# Nanobody substitutions against a DUF6385 domain-containing protein

Target, the DUF6385 domain-containing protein from Clostridium thermarum: MLTKKNTIYTGDAGKQFKESCYKVTTSANYCNSKEVNTSQYSIITFFAVNEGGDCATVKLQISPNNSLYIDDGDQVVIKPGEMKAFVPVIFAKYTRLCYKSLGSNSTILKIIIQGWV

Starting nanobody, numbered sequentially along its chain: QVQLVESGGGLVQAGGSLRLACIASGRTSSIFDMAWFRQAPGKEREFVAAIMLVFDSPYYGESVKGRFTISRDNAKNTVYLQMNRLKPEDTAVYFCAAYDENGYASYGEEDVAFWGQGTQVTVSS

The two are predicted to dock like this:
């Protein structure tokens, strides 16, 4: 099965590339992106693209159970127009981003998730 | 250019179950998330459940958590809503919705790219 905008591509001998995206609006407190059950993937990458006018703070989190999460690495600041990538160092069952405004003003982040099965 | 067709609505007694289906056709490669909304007479349309298709990640509105389950058929462009322990308050027209690449994680109805025609669910006492 092969689609150009739908996120399933079959390339090498049964391996599948999967991709999805959506937008979030930042707020003063950390909010969570949609979590992904990452236990099925050999590689997973999150991108956050700052499409708004103010800075955001973003970090990756992992969890064995989708209830208790810990940070996987340090938070980073994403300036307007910038993109940052996040790859889990520890491959847990669940992975998500957490994000917030750096200052008092909100911004819009486009979250892009790419995975290889 | 995307069509969404709901099925599975009907009349059921309180405590019963129904399973809704939504079949997407057309340029379905543009769909990232699918959702169910509902609208009772005289009320605003409300979010029920959504699923991020590729990663199979479900979300639920508070009033349906634990009673409703959203799922999809991997081989088809079909999303299901299994509705258990139905209450008269669940009576509504249920709409299938689809989000493209510009959808938000909040699942606002204003961000829906494509709507279905709706299917009536009636739960009698």
């Amino acid at each position: 099965m092969l689609t150009k905008k739908n996120t399933i591509y079959t390339g090498d001998a049964g391996k599948q590339f999967k991709e999805s995206c959506y937008k979030v609006t930042t707020s003063a407190n950390y909010c969570n992106s949609k979590e992904v059950n990452t236990s099925q993937y050999s590689i997973i990458t999150f991108f956050a693209v700052n499409e708004g006018g103010d800075c955001a703070t973003v970090k990756l989190q992992i969890s064995p159970n989708n209830s208790l999460y810990i940070d996987d690495g340090d938070q980073v600041v994403i300036k307007p127009g910038e993109m940052k990538a996040f790859v889990p160092v520890i491959f847990a069952k669940y992975t998500r981003l957490c994000y917030k405004s750096l200052g008092s003003n909100s911004t819009i982040l486009k979250i892009i998730i790419q995975g290889w099965v | 250019q995307v069509q969404l067709v709901e099925s599975g609505g009907g009349l059921v007694q309180a405590g019963g179950s129904l399973r809704l289906a939504c079949i997407a056709s057309g340029r379905t490669s543009s769909i990232f998330d699918m959702a169910w909304f509902r609208q009772a007479p005289g009320k605003e349309r409300e979010f029920v459940a959504a699923i991020m298709l590729v990663f199979d990640s479900p979300y639920y509105g508070e009033s349906v958590k634990g009673r409703f389950t959203i799922s999809r058929d991997n081989a088809k462009n079909t999303v299901y809503l299994q509705m258990n322990r139905l209450k008269p308050e669940d009576t509504a027209v249920y709409f299938c919705a689809a989000y493209d690449e510009n959808g938000y994680a909040s699942y606002g109805e204003e961000d829906v790219a494509f709507w279905g025609q709706g299917t009536q669910v009636t739960v009698s006492s």

All structures and outcomes are computed predictions, without experimental confirmation.

## Trial 1: p.Gly103Asp

The predicted verdict on p.Gly103Asp is strongly destabilizing for binding, so the starting design remains the incumbent. Binder Gly103, in CDR3, makes a backbone-to-backbone hydrogen bond with target Lys23. Aspartate might seem suited to a neighboring lysine, but the variant cannot be placed reliably, leaving the cause unclear.

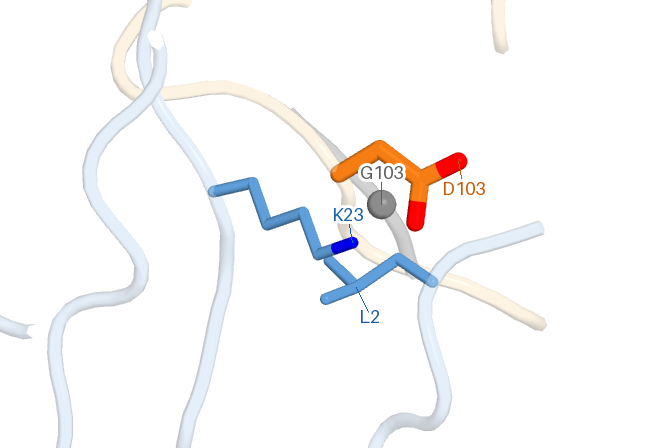
p.Gly103Asp near target Leu2 and Lys23, with the old residue gray, the new one orange and target residues blue. Dashes in these pictures mark polar contacts in a single prediction; the text goes by what most predictions agree on, which may be fewer bonds.

## Trial 2: p.Glu101Tyr

As far as predicted binding goes, p.Glu101Tyr is highly detrimental. Binder Glu101, in CDR3, only grazes target Cys21, Tyr22 and Lys110, and the variant yields no trustworthy complex. Attraction to the lysine may be lost, but such faint contacts do not explain the large drop.

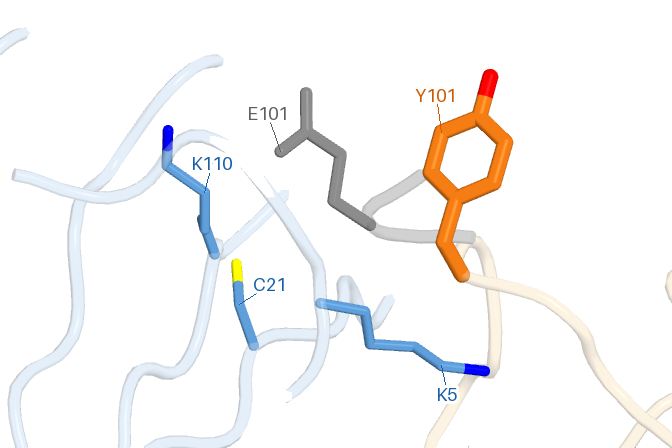
p.Glu101Tyr with target Lys5, Cys21 and Lys110.

## Trial 3: p.Asp33Val

The prediction places p.Asp33Val far below the incumbent. Binder Asp33, in CDR1, forms a salt bridge with target Lys34. With valine the binding geometry becomes uncertain, probably because a nonpolar side chain cannot partner that positive charge.

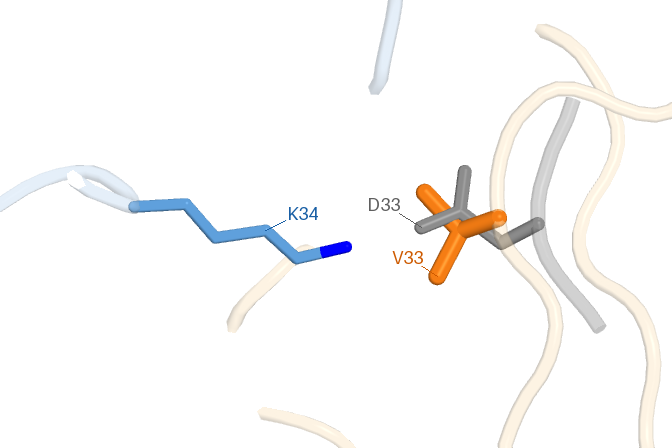
p.Asp33Val beside target Lys34.

## Trial 4: p.Gly103Tyr

If the binder undergoes p.Gly103Tyr, its complex is expected to form about as readily. Tyrosine keeps the backbone bond to target Lys23, rests against Tyr22 and hydrogen-bonds to Lys34. Binder Asn102 loses its hydrogen bond to target Lys23, perhaps offsetting those additions. The incumbent stays.

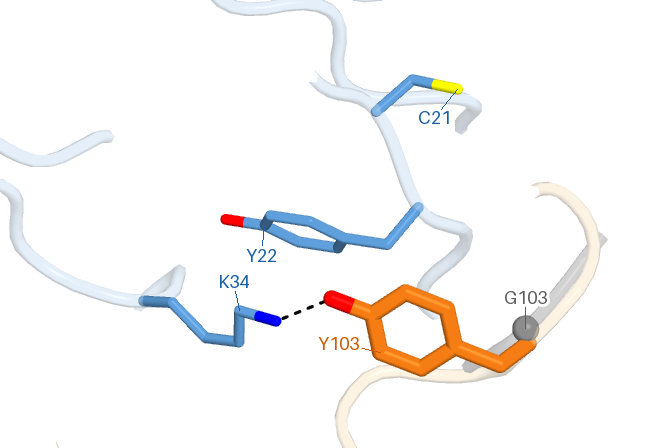
p.Gly103Tyr with target Cys21, Tyr22 and Lys34.

## Trial 5: p.Phe32Arg, p.Val54Ala, p.Gly103Tyr

The variant combining p.Phe32Arg, p.Val54Ala and p.Gly103Tyr is predicted to perform far better than the incumbent, and all three substitutions carry forward.

In CDR1, Phe32 lies against target Ser20 and Cys21, which arginine only brushes. In CDR2, Val54 leans on target Lys18, which alanine scarcely reaches. Binder Tyr103 repeats its trial 4 contacts and also packs against target Lys34. Elsewhere in the binder, Asn102 again loses its hydrogen bond, while Phe55 gains contact with target Gln114. A smaller neighbor may let Phe55 settle better, but no single substitution can be credited.

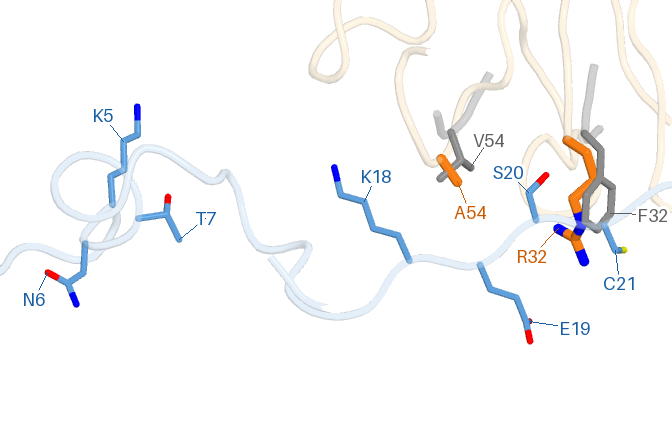
p.Val54Ala and p.Phe32Arg with target residues including Lys18, Glu19, Ser20 and Cys21.

## Trial 6: p.Met52Arg, p.Ala54Val, p.Tyr104Glu

For p.Met52Arg, p.Ala54Val and p.Tyr104Glu together, the computed verdict is severely destabilizing for binding. In the incumbent, CDR2's Met52 nestles among target Ser20, Tyr22, Lys34 and Ile113, and CDR3's Tyr104 covers target Lys23 and Val24. Binder Ala54 makes only glancing contacts. No dependable complex emerges for the variant. Charges at two packing positions may be responsible, though their effects cannot be separated from the returning valine.

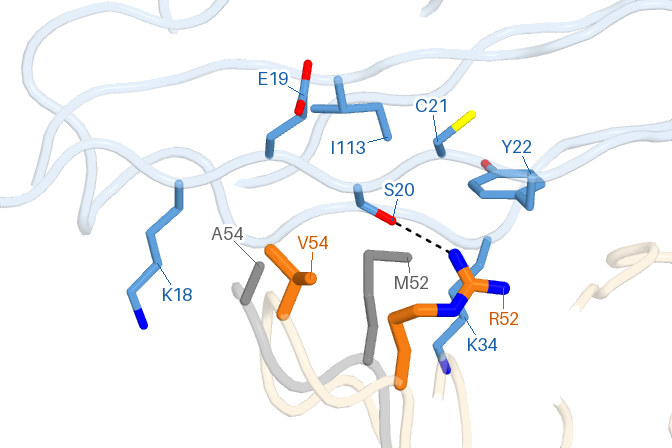
p.Met52Arg and p.Ala54Val with target residues including Lys18, Ser20, Tyr22, Lys34 and Ile113.

## Trial 7: p.Tyr103Asp

For modelled binding, p.Tyr103Asp is very detrimental. Aspartate touches target Lys23 but gives up both of tyrosine's hydrogen bonds and its packing against target Tyr22 and Lys34. Binder Tyr104 also leaves target Lys23 and Val24, and binder Ala105 leaves target Tyr22. Together with trial 1, this suggests that aspartate here unsettles the surrounding stretch of CDR3.

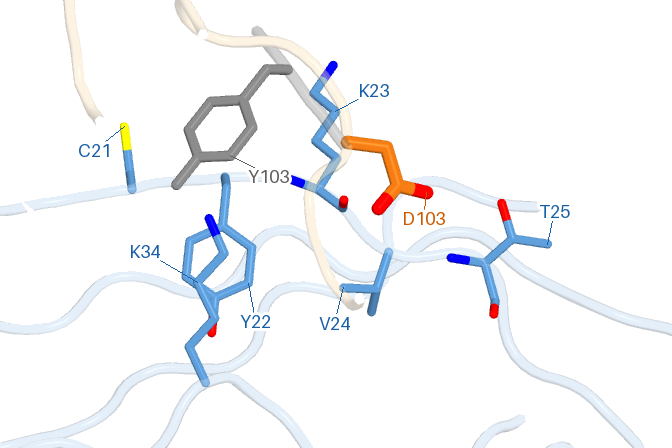
p.Tyr103Asp with target Cys21 through Thr25 and Lys34.

## Trial 8: p.Tyr104Ser

Computation puts p.Tyr104Ser far beneath the incumbent. The tyrosine spans target Lys23 and Val24, whereas serine merely skims Lys23. Binder Met52 also loses contact with target Tyr22. Serine is probably too small and polar to cover the hydrocarbon parts of this strand.

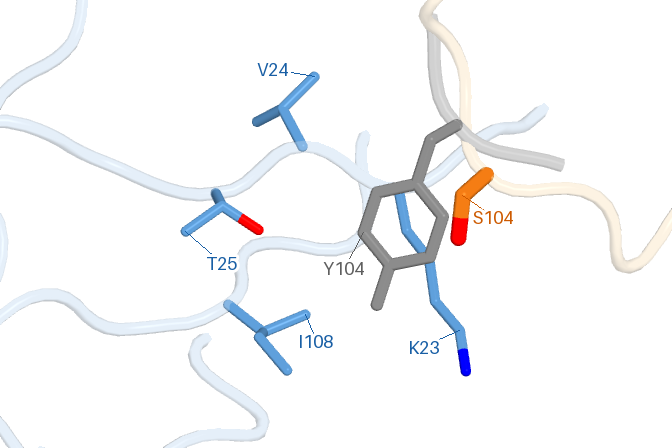
p.Tyr104Ser with target Lys23, Val24, Thr25 and Ile108.

## Trial 9: p.Phe55Asp

With p.Phe55Asp, the complex is predicted to form much less readily. Binder Phe55, in CDR2, sits among target Lys18, Glu19, Ser20, Val36, Tyr41, Ile44, Ile113 and Gln114. The variant finds no convincing placement, plausibly because a short, charged side chain neither fills this partly hydrophobic site nor sheds water easily.

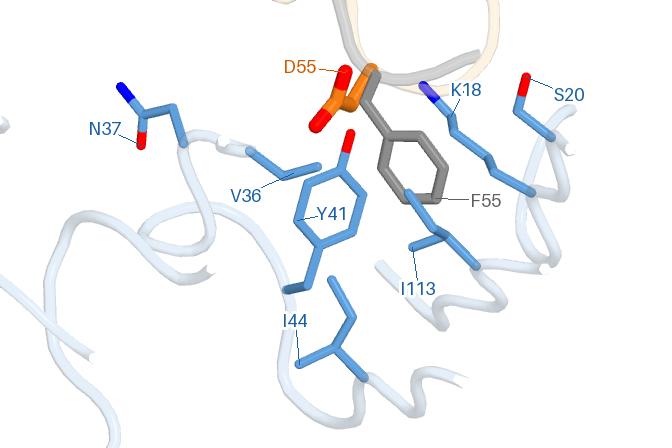
p.Phe55Asp overlaid on the incumbent's pose, with target residues including Val36, Tyr41, Ile44 and Ile113.

## Trial 10: p.Phe55Trp

Against the target, p.Phe55Trp is predicted to perform far worse than the incumbent. Tryptophan retains all of phenylalanine's partners, reaches target Gly115 and hydrogen-bonds to target Ser20. However, binder Met52 loses target Ser20 and Ile113. The larger ring may gain its contacts at the expense of neighboring packing.

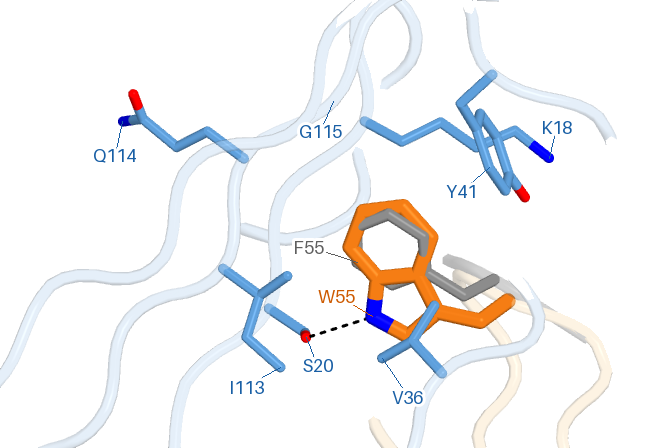
p.Phe55Trp with target residues including Ser20, Tyr41, Ile113 and Gly115.

## Trial 11: p.Tyr104Arg

The modelled verdict on p.Tyr104Arg is destabilizing for binding. Arginine abandons target Lys23 and Val24 to lie against Tyr22 and hydrogen-bond to the Cys21 backbone, bringing its positive charge close to Lys34. Binder Tyr103 loses its hold on target Lys34, and binder Ala105 loses its backbone bond to target Lys23. Repulsion and poorer backbone pairing probably outweigh the new contacts.

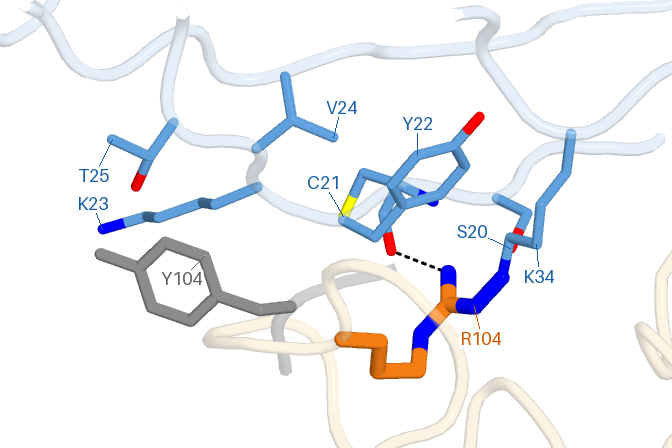
p.Tyr104Arg with target Ser20 through Thr25 and Lys34.

## Trial 12: p.Tyr59Phe, p.Tyr104Asn, p.Tyr107Met

As far as computed binding goes, combining p.Tyr59Phe, p.Tyr104Asn and p.Tyr107Met is highly detrimental. CDR2's Tyr59 contacts target Lys34 and Glu35, hydrogen-bonding to the latter's backbone. CDR3's Tyr107 both touches and hydrogen-bonds to target Lys34. The variant removes both hydroxyls and the ring at binder position 104, but its position on the target is unresolved, and blame cannot be apportioned.

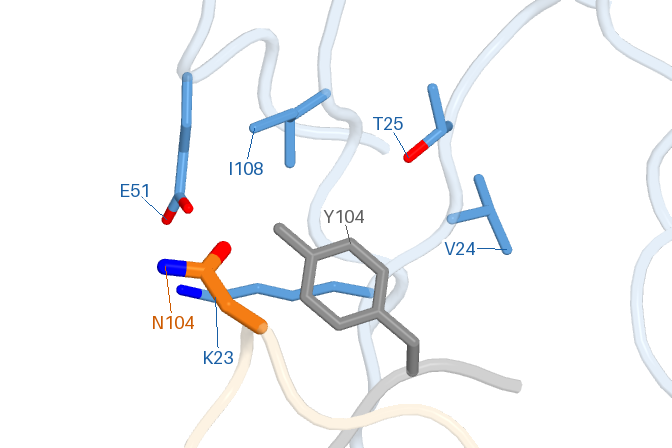
p.Tyr104Asn overlaid on the incumbent's pose, with target residues including Lys23, Val24 and Ile108.

## Trial 13: p.Ser106Pro

The prediction places p.Ser106Pro above the incumbent, and it carries forward. Neither residue at this CDR3 position touches the target consistently. Binder Tyr104 gains packing against target Ile108, while binder Met52 loses it with target Tyr22, and binder Tyr103 and Ala105 with target Lys34. These contacts do not explain the improvement, though proline may stiffen the loop in a favorable shape.

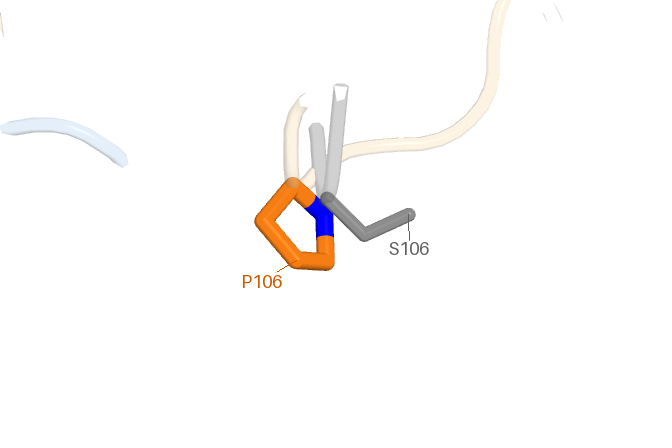
p.Ser106Pro, with no target residue close enough to draw.

## Trial 14: p.Tyr59Phe, p.Tyr103Phe, p.Tyr104Trp

If the binder takes p.Tyr59Phe, p.Tyr103Phe and p.Tyr104Trp, its complex is expected to form far less readily. Binder Phe59 has no lasting contact, and Phe103 keeps target Tyr22 but loses both hydrogen bonds. Binder Trp104 preserves tyrosine's partners, and binder Ser57 gains a hydrogen bond to the target Glu35 backbone. The missing hydroxyls are plausible causes, but no substitution is isolated.

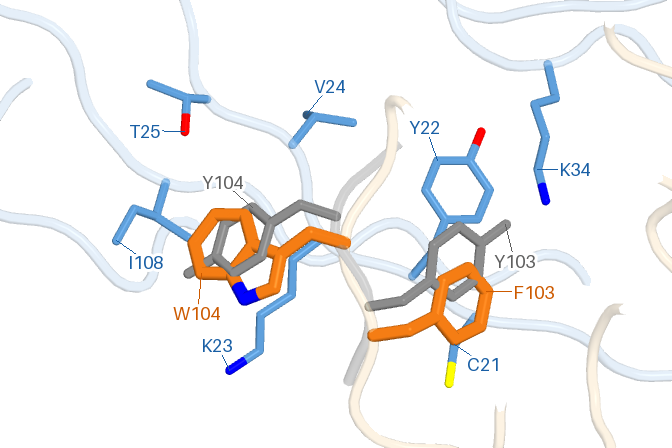
p.Tyr104Trp and p.Tyr103Phe with target Cys21 through Thr25, Lys34 and Ile108.

## Trial 15: p.Phe55Tyr, p.Tyr103Phe, p.Tyr104Arg

The variant with p.Phe55Tyr, p.Tyr103Phe and p.Tyr104Arg is predicted to perform far worse than the incumbent. It adds a hydroxyl to the closely surrounded ring at binder position 55, removes one at 103, and replaces the ring covering target Lys23, Val24 and Ile108. Arg104 alone is unfavorable in trial 11, but without a reliable structure its share here is unknown.

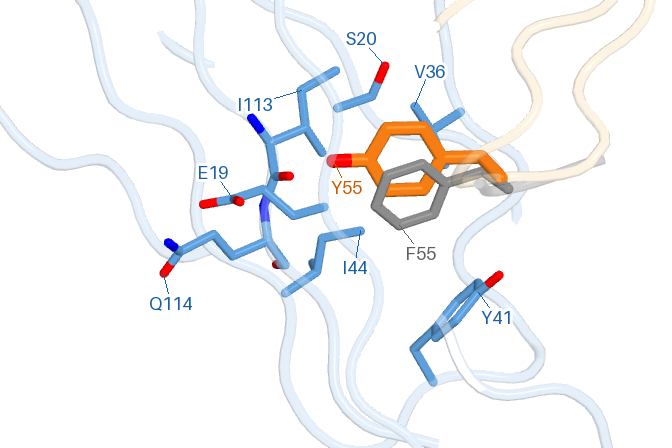
p.Phe55Tyr overlaid on the incumbent's pose, with target residues including Val36, Tyr41, Ile44 and Ile113.

## Trial 16: p.Tyr59Arg

The predicted verdict on p.Tyr59Arg is destabilizing for binding. Arginine forms a salt bridge with target Glu35, replacing tyrosine's packing against Lys34 and Glu35 and its bond to the Glu35 backbone. Binder Arg32 gains contact with target Ser20. The charge pair apparently does not repay the loss of ring and hydroxyl.

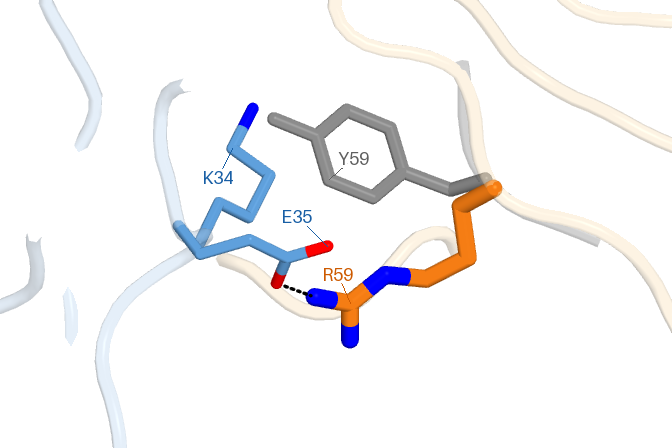
p.Tyr59Arg with target Lys34 and Glu35.

## Final design: p.Phe32Arg, p.Val54Ala, p.Gly103Tyr, p.Ser106Pro

The overall best comes from trial 13. Its interface is confidently modelled, and it is predicted to bind far better than the starting design.

Final sequence: QVQLVESGGGLVQAGGSLRLACIASGRTSSIRDMAWFRQAPGKEREFVAAIMLAFDSPYYGESVKGRFTISRDNAKNTVYLQMNRLKPEDTAVYFCAAYDENYYAPYGEEDVAFWGQGTQVTVSS

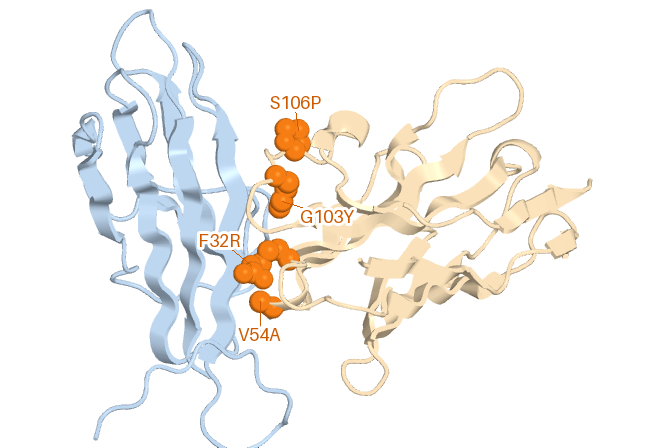
The whole final complex, with the target pale blue, the binder pale orange and side chains differing from the start as orange spheres.

## What the target wants

In CDR2, the predictions favor phenylalanine at 55, against target Val36, Tyr41, Ile44 and Ile113, with flexible, nonpolar Met52 nearby. Around target Lys34, they favor the binder's acidic Asp33 and tyrosines at 59, 103 and 107, which combine packing with hydrogen bonding. Binder residues 103 and 105 pair with the target Lys23 backbone, while Tyr104 supplies a ring for target Val24 and Ile108. Proline is favored at binder position 106, whereas Arg32, Ala54 and Tyr103 show a gain over the start only as a set.

In the binder, the predictions disfavor aspartate at 55 or 103, tryptophan at 55, valine at 33, tyrosine at 101, serine at 104, and arginine at 59 or 104. They also caution against gaining a hydrogen bond or salt bridge at the cost of established packing.